# Designing a minibinder against the 4-fold beta flower protein

The target is the 4-fold beta flower protein from the Burkholderia cepacia complex.

Target sequence: MLALYQKNGAVYAWLDETSGRILDLRGKNLAFVDGDSVYGWNGRHIGWWQDGHIRDQNGAVAMFTDAASNLGVVAPVKAVRPVQPIKSIAPIRPVKSVKPIRPVRQLSWAAKMPF

Starting binder sequence: SLRRIRLRIRQLRTIIRQFRKEVRELRRTRSPRIRREIRRNLREALKNMTEKSAELLRAIREYIRKNGATDEARSLRDQLIEIRKELAKLAKLQ

Predicted starting complex, target first:
Amino acid sequence: MLALYQKNGAVYAWLDETSGRILDLRGKNLAFVDGDSVYGWNGRHIGWWQDGHIRDQNGAVAMFTDAASNLGVVAPVKAVRPVQPIKSIAPIRPVKSVKPIRPVRQLSWAAKMPF
Amino acid sequence: SLRRIRLRIRQLRTIIRQFRKEVRELRRTRSPRIRREIRRNLREALKNMTEKSAELLRAIREYIRKNGATDEARSLRDQLIEIRKELAKLAKLQ
């Protein structure tokens, strides 16, 4: 799985590229990626996925992978990665909400995590 | 470390409990689409648990080789062997 790093350089979550699931450090299901978007398991649109990173609904950077580009912020020194978790069983995919209008990219970090 | 292996064993047991719950839910679910998705998710979970339990069994055996077979290390090894037997049984339920 790919590490999702936060502003302070610590791993916040894991992206399972095969399923598109986003998992916490214990392997619990947090969210999932579908196309250019990030959804909660309740089906709500909660963020944007592009260029190897996640942006919030304001267009600010929430978290990034090693493959990230076009962040527009200075990437932190990455902390040591924790051991990858054992993945929990995938939930049933929800009906997804209607996507909002994509925001203009911000050159800033998200004020809070979208999930 | 043995602490990490112990934690991973607890995580495997938690997922096995969820697996058994999802097998019961599969029996109660009528929608063919939802039934297919549950089956797919259970197959992936079983594959993941089988791979991770094998990794942990190799790790505990390497620990024993380097450090000797302490009581805790033997206990964790035996628990992993039992988990792998249980996973083989679960593979037959679906």

All structures and outcomes here are computed predictions, and none has been measured experimentally.

## Trial 1

Changing the binder's R to H at position 8, in helix 1, is predicted to impair binding severely. R8 hydrogen-bonds to the backbone of target Q84 and rests against I86. With H8 the binder docks differently, bonding to the backbone of target K96 and touching V98. The original pose may be easily disturbed, and the change is dropped.

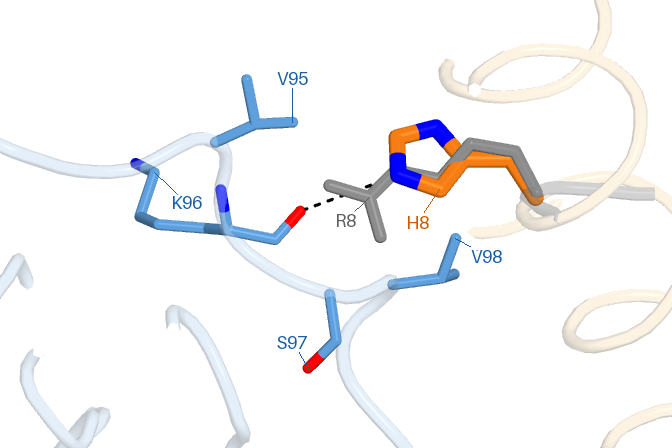
R to H at position 8 near target K96 and V98, with the old side chain gray, the new one orange and target residues blue. Each close-up shows one of several predicted models, with close polar atoms joined by dashes; a bond that most other predictions lack is treated as absent in the text.

## Trial 2

With E to T at position 22, also in helix 1, the variant scores far below the starting design. E22 has no lasting contact with the target, yet T22 leaves the binder without a reliable pose. Threonine is less suited to helices than glutamate, but the contacts do not explain the loss.

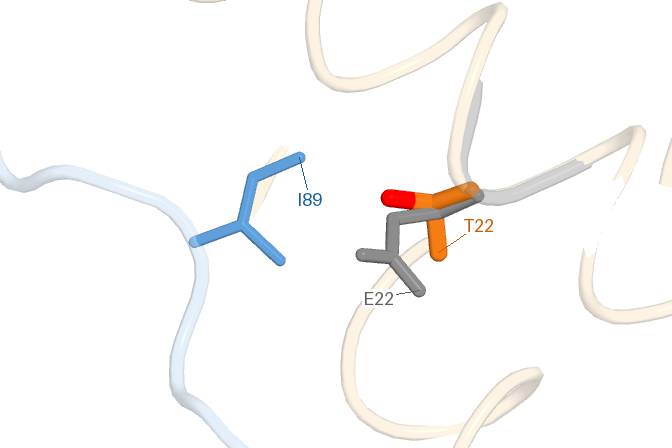
E to T at position 22, with target I89.

## Trial 3

Four changes come together: R to F at position 8, Q to K at 11, Q to Y at 18 and A to D at 45. Predicted binding is greatly reduced, and no dependable complex forms. Binder Q18 and A45 both lie against target I89, so D45 may put a charge against a hydrophobic side chain. F8 cannot make arginine's hydrogen bond, and K11 adds positive charge where Q11 grazes target R26. Any of these could contribute.

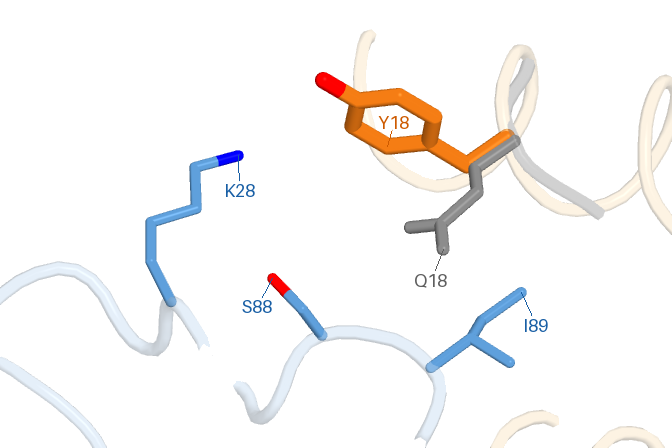
Q to Y at position 18, with target K28, S88 and I89.

## Trial 4

In helix 2, I to R at position 34 and E to L at 44 are expected to reduce affinity sharply. Binder I34 only brushes target I92, while E44 forms a salt bridge with target K87. The variant has no settled pose, perhaps because it removes that charge pair and adds an arginine near a basic loop.

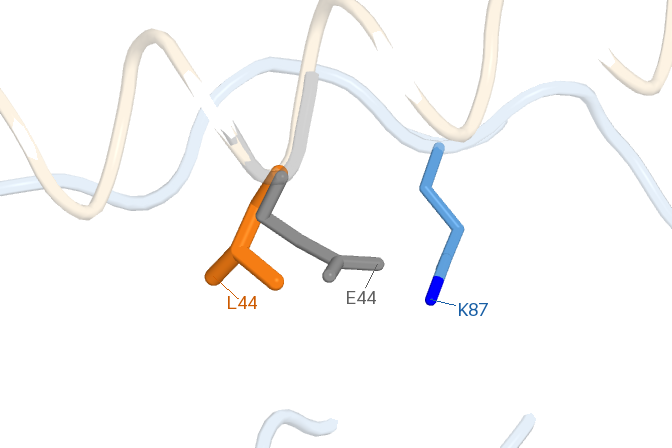
E to L at position 44, with target K87.

## Trial 5

Pairing R to E at position 8 with A to L at 45 scores far below the starting design, with no trustworthy placement. Glutamate cannot replace arginine as a hydrogen-bond donor to the backbone of target Q84. Leucine may be too bulky where alanine meets target I89, though the effects cannot be separated.

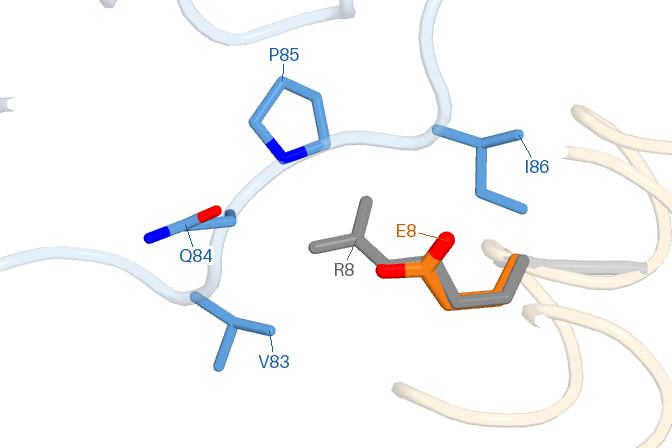
R to E at position 8, with target V83 through I86.

## Trial 6

This trial combines R to L at position 8, I to N at 15, N to A at 41 and A to F at 45. It is predicted to impair binding heavily, and the pose becomes uncertain. Binder I15 covers target I86 and I89, a greasy surface that suits asparagine poorly. L8 and A41 give up side-chain hydrogen bonds to the backbone of target Q84 and A90, while F45 may crowd I89.

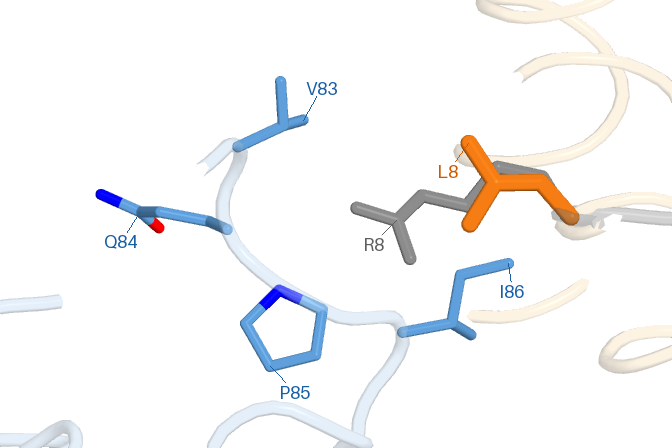
R to L at position 8, with target V83 through I86.

## Trial 7

With E to Y at position 37 and L to M at 42, predicted binding falls steeply. Binder E37 lies along target I92 and hydrogen-bonds to the backbone of R93, while L42 only skims I89. No convincing pose remains, possibly because tyrosine's rigid ring cannot reproduce glutamate's bonding geometry.

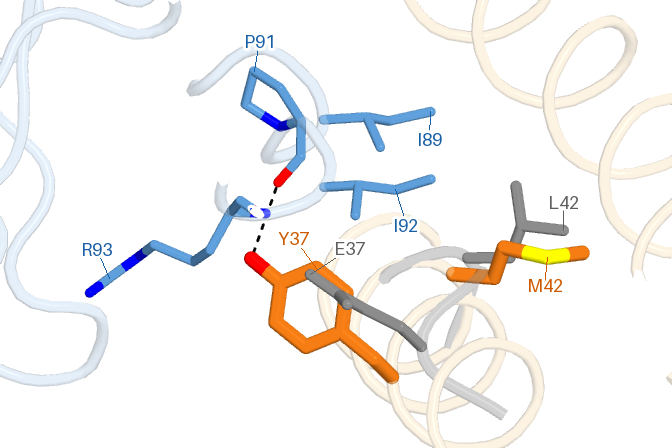
E to Y at position 37 and L to M at 42, with target I89, P91, I92 and R93.

## Trial 8

The changes are I to E at position 15, N to I at 41, E to Y at 44 and K to W at 52. The variant scores far below the starting design and cannot be placed reliably. E15 brings charge to target I86 and I89, while I41 and Y44 forgo the bond to A90 and the salt bridge to K87. W52 also puts a broad ring where a flexible lysine leans on target I86.

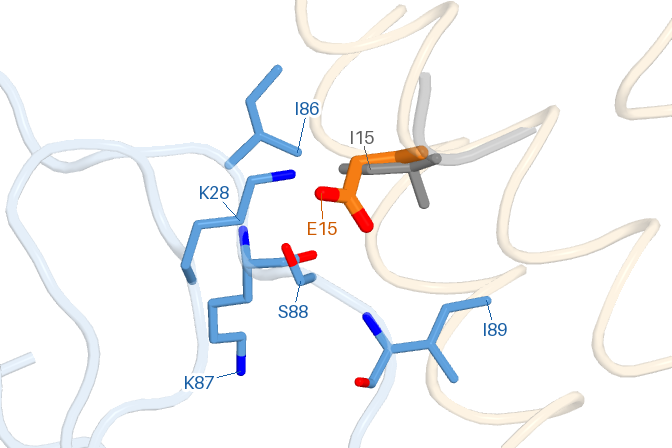
I to E at position 15, with target K28 and I86 through I89.

## Trial 9

Together, Q to F at position 11, I to V at 15, E to D at 37 and A to V at 45 are expected to reduce affinity greatly. No clear binding mode emerges. Binder D37 may be too short to reach the backbone of target R93, and F11 and V45 add bulk near I86 and I89 respectively. V15 trims a hydrophobic contact, but its own effect is unknown.

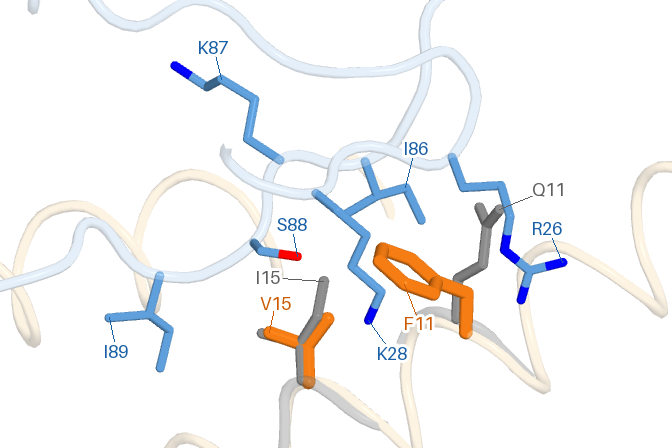
I to V at position 15 and Q to F at 11, with target R26, K28 and I86 through I89.

## Trial 10

Predicted binding is much reduced by Q to K at position 18, E to I at 37, N to D at 41 and A to L at 45. Docking is again unresolved. Binder I37 has no polar group for the backbone of target R93, and D41 lacks the amide of the asparagine that bonds to A90. K18 and L45 alter the surface that meets target I89.

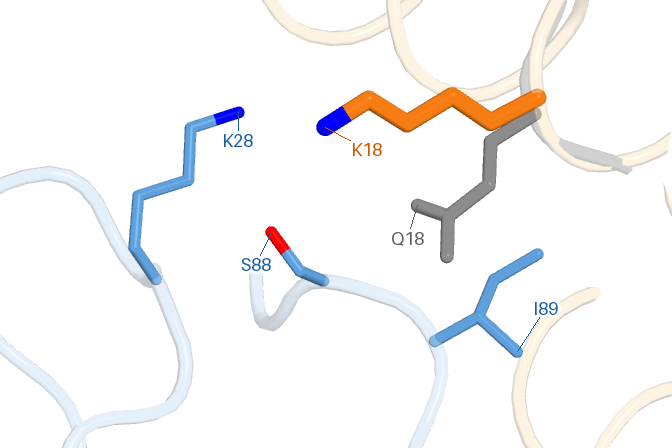
Q to K at position 18, with target K28, S88 and I89.

## Trial 11

Aromatic residues enter through R to F at position 4, Q to F at 18, E to W at 37 and A to Y at 45. They are predicted to impair binding severely, leaving no credible pose. The old residues graze target V83 (R4), meet I89 (Q18 and A45) and hold I92 and R93 (E37). The rings may keep the helices from closing on this loop. The starting design remains the best design so far.

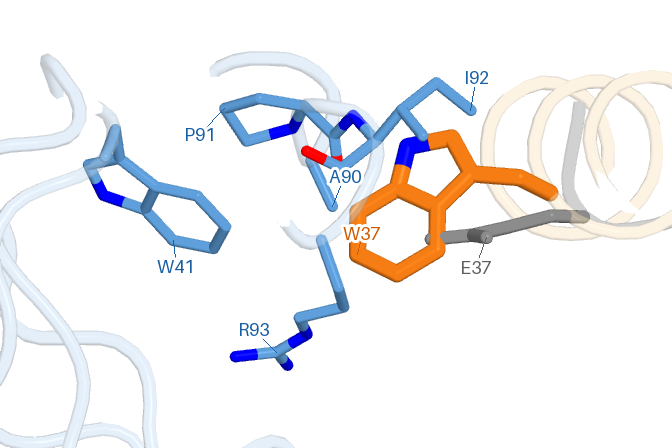
E to W at position 37, with target W41 and A90 through R93.

## Trial 12

T to S at position 29, in the binder loop between helices 1 and 2, is predicted to improve binding. Neither residue contacts the target consistently, but binder N48 now rests against target K87. The smaller serine may let the helices settle differently, although the contacts give no direct explanation. S29 is carried forward.

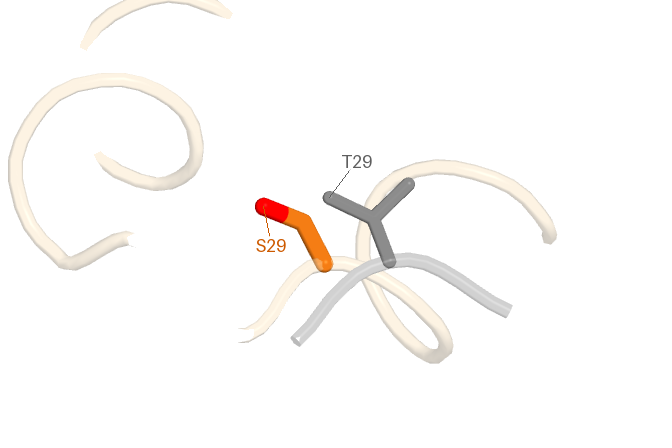
T to S at position 29, with no target residue near enough to show.

## Trial 13

With F to W at position 19 and E to Q at 37, predicted binding is essentially unchanged. Binder W19 meets target I89 as phenylalanine does. Q37 keeps glutamate's contacts with target I92 and R93, including the backbone hydrogen bond, suggesting that length and polarity matter more here than charge. Neither change is kept.

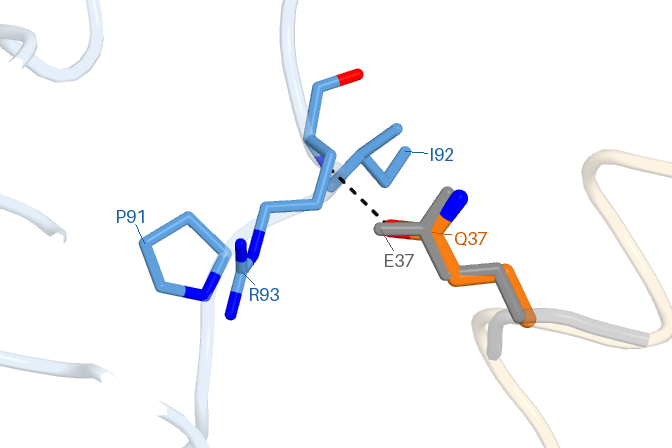
E to Q at position 37, with target P91, I92 and R93.

## Trial 14

In helix 2, I to L at position 38 and N to H at 48 score above the best design so far. Binder L38 preserves the hydrophobic contact with target I92. Whereas N48 simply touches target K87, H48 also hydrogen-bonds to its backbone and reaches I86. A ring that both packs and bonds plausibly suits this loop, though leucine may contribute too. Both changes are kept.

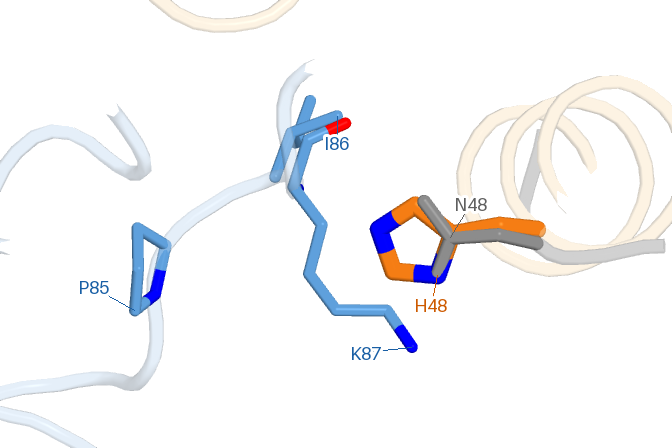
N to H at position 48, with target P85, I86 and K87.

## Trial 15

R to H at position 8, now made on the best design so far, leaves predicted binding about the same. H8 retains arginine's bond to the backbone of target Q84 and its contact with I86. Binder Q11 gains packing and a backbone hydrogen bond at target I86, and binder I15 reaches S88, with no net benefit. The contrast with trial 1 suggests that the intervening changes have steadied the pose. R8 stays.

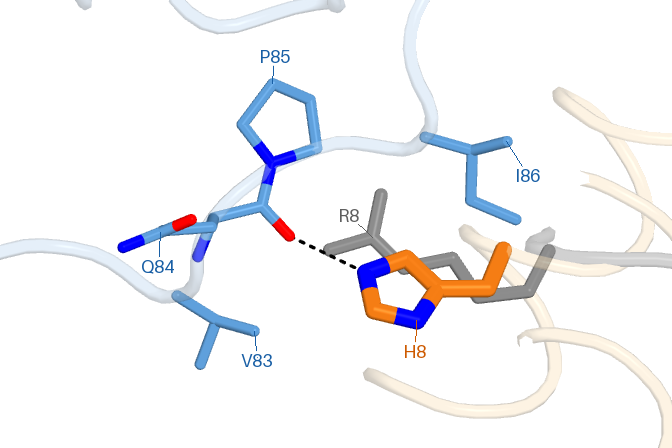
R to H at position 8, with target V83 through I86.

## Trial 16

R to L at position 8, T to R at 14, I to V at 15 and A to V at 88 are together expected to enhance affinity. Binder L8 trades the bond to target Q84 for hydrophobic contact across V83, P85 and I86. Where T14 has no steady partner, R14 hydrogen-bonds to target S88 and the backbone of R26 and lies against K28, despite R26's nearby positive charge.

Binder V15 keeps target I89 but releases I86, while Q11 settles against P85 and I86 and bonds to the I86 backbone. The salt bridge from binder E44 to target K87 disappears. Position 88, in binder helix 3, has no steady target contact before or after.

All four changes are kept, and none can be credited alone. L8 and V15 also appear in the low-scoring trials 6 and 9, so their surroundings probably matter.

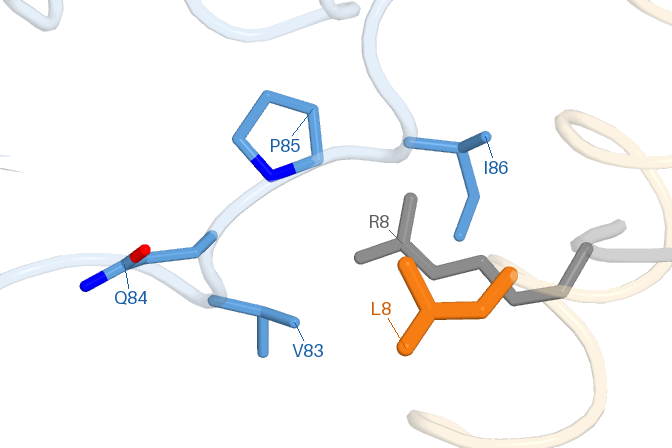
R to L at position 8, with target V83 through I86.

## The final design

The trial 16 variant is the best overall. It scores far above the starting design and has a confidently predicted interface.

Final binder sequence: SLRRIRLLIRQLRRVIRQFRKEVRELRRSRSPRIRRELRRNLREALKHMTEKSAELLRAIREYIRKNGATDEARSLRDQLIEIRKELVKLAKLQ

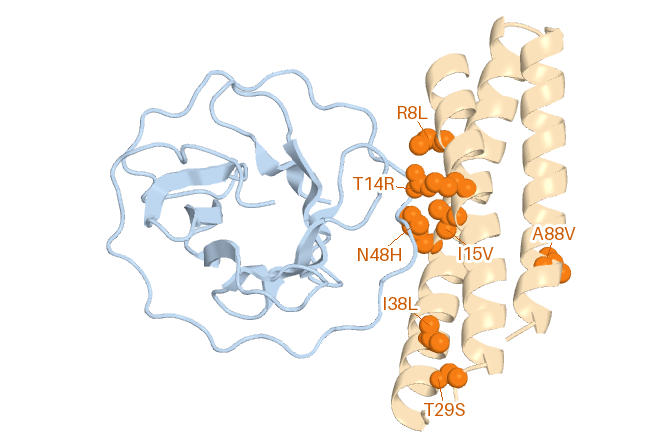
The final complex, with the target pale blue, the binder pale orange and side chains that differ from the start as orange spheres.

## What this target wants from a binder

The predictions favor two helices gripping the target's loop from V83 to R93. Its hydrophobic side chains call for nonpolar surfaces. Binder L8 covers target V83, P85 and I86, helped by R4 at V83 and by L12 and K52 at I86. Binder V15, Q18, F19 and A45 surround target I89, and L38 meets I92.

The target's exposed backbone calls for polar side chains of the right reach: binder Q11 for I86, H48 for K87, N41 for A90 and P91, and glutamate or glutamine at 37 for R93. Binder R14 extends this network to target R26 and S88. The salt bridge to K87 appears dispensable in the final design.

The predictions disfavor variants that enlarge or charge binder A45, make position 15 polar, replace N41, or put a short, hydrophobic or aromatic residue at 37. Those warnings come from combined changes on the starting design, so they are provisional. Positions without steady target contact also deserve care: alone, T at 22 greatly reduces predicted binding, while S at 29 improves it.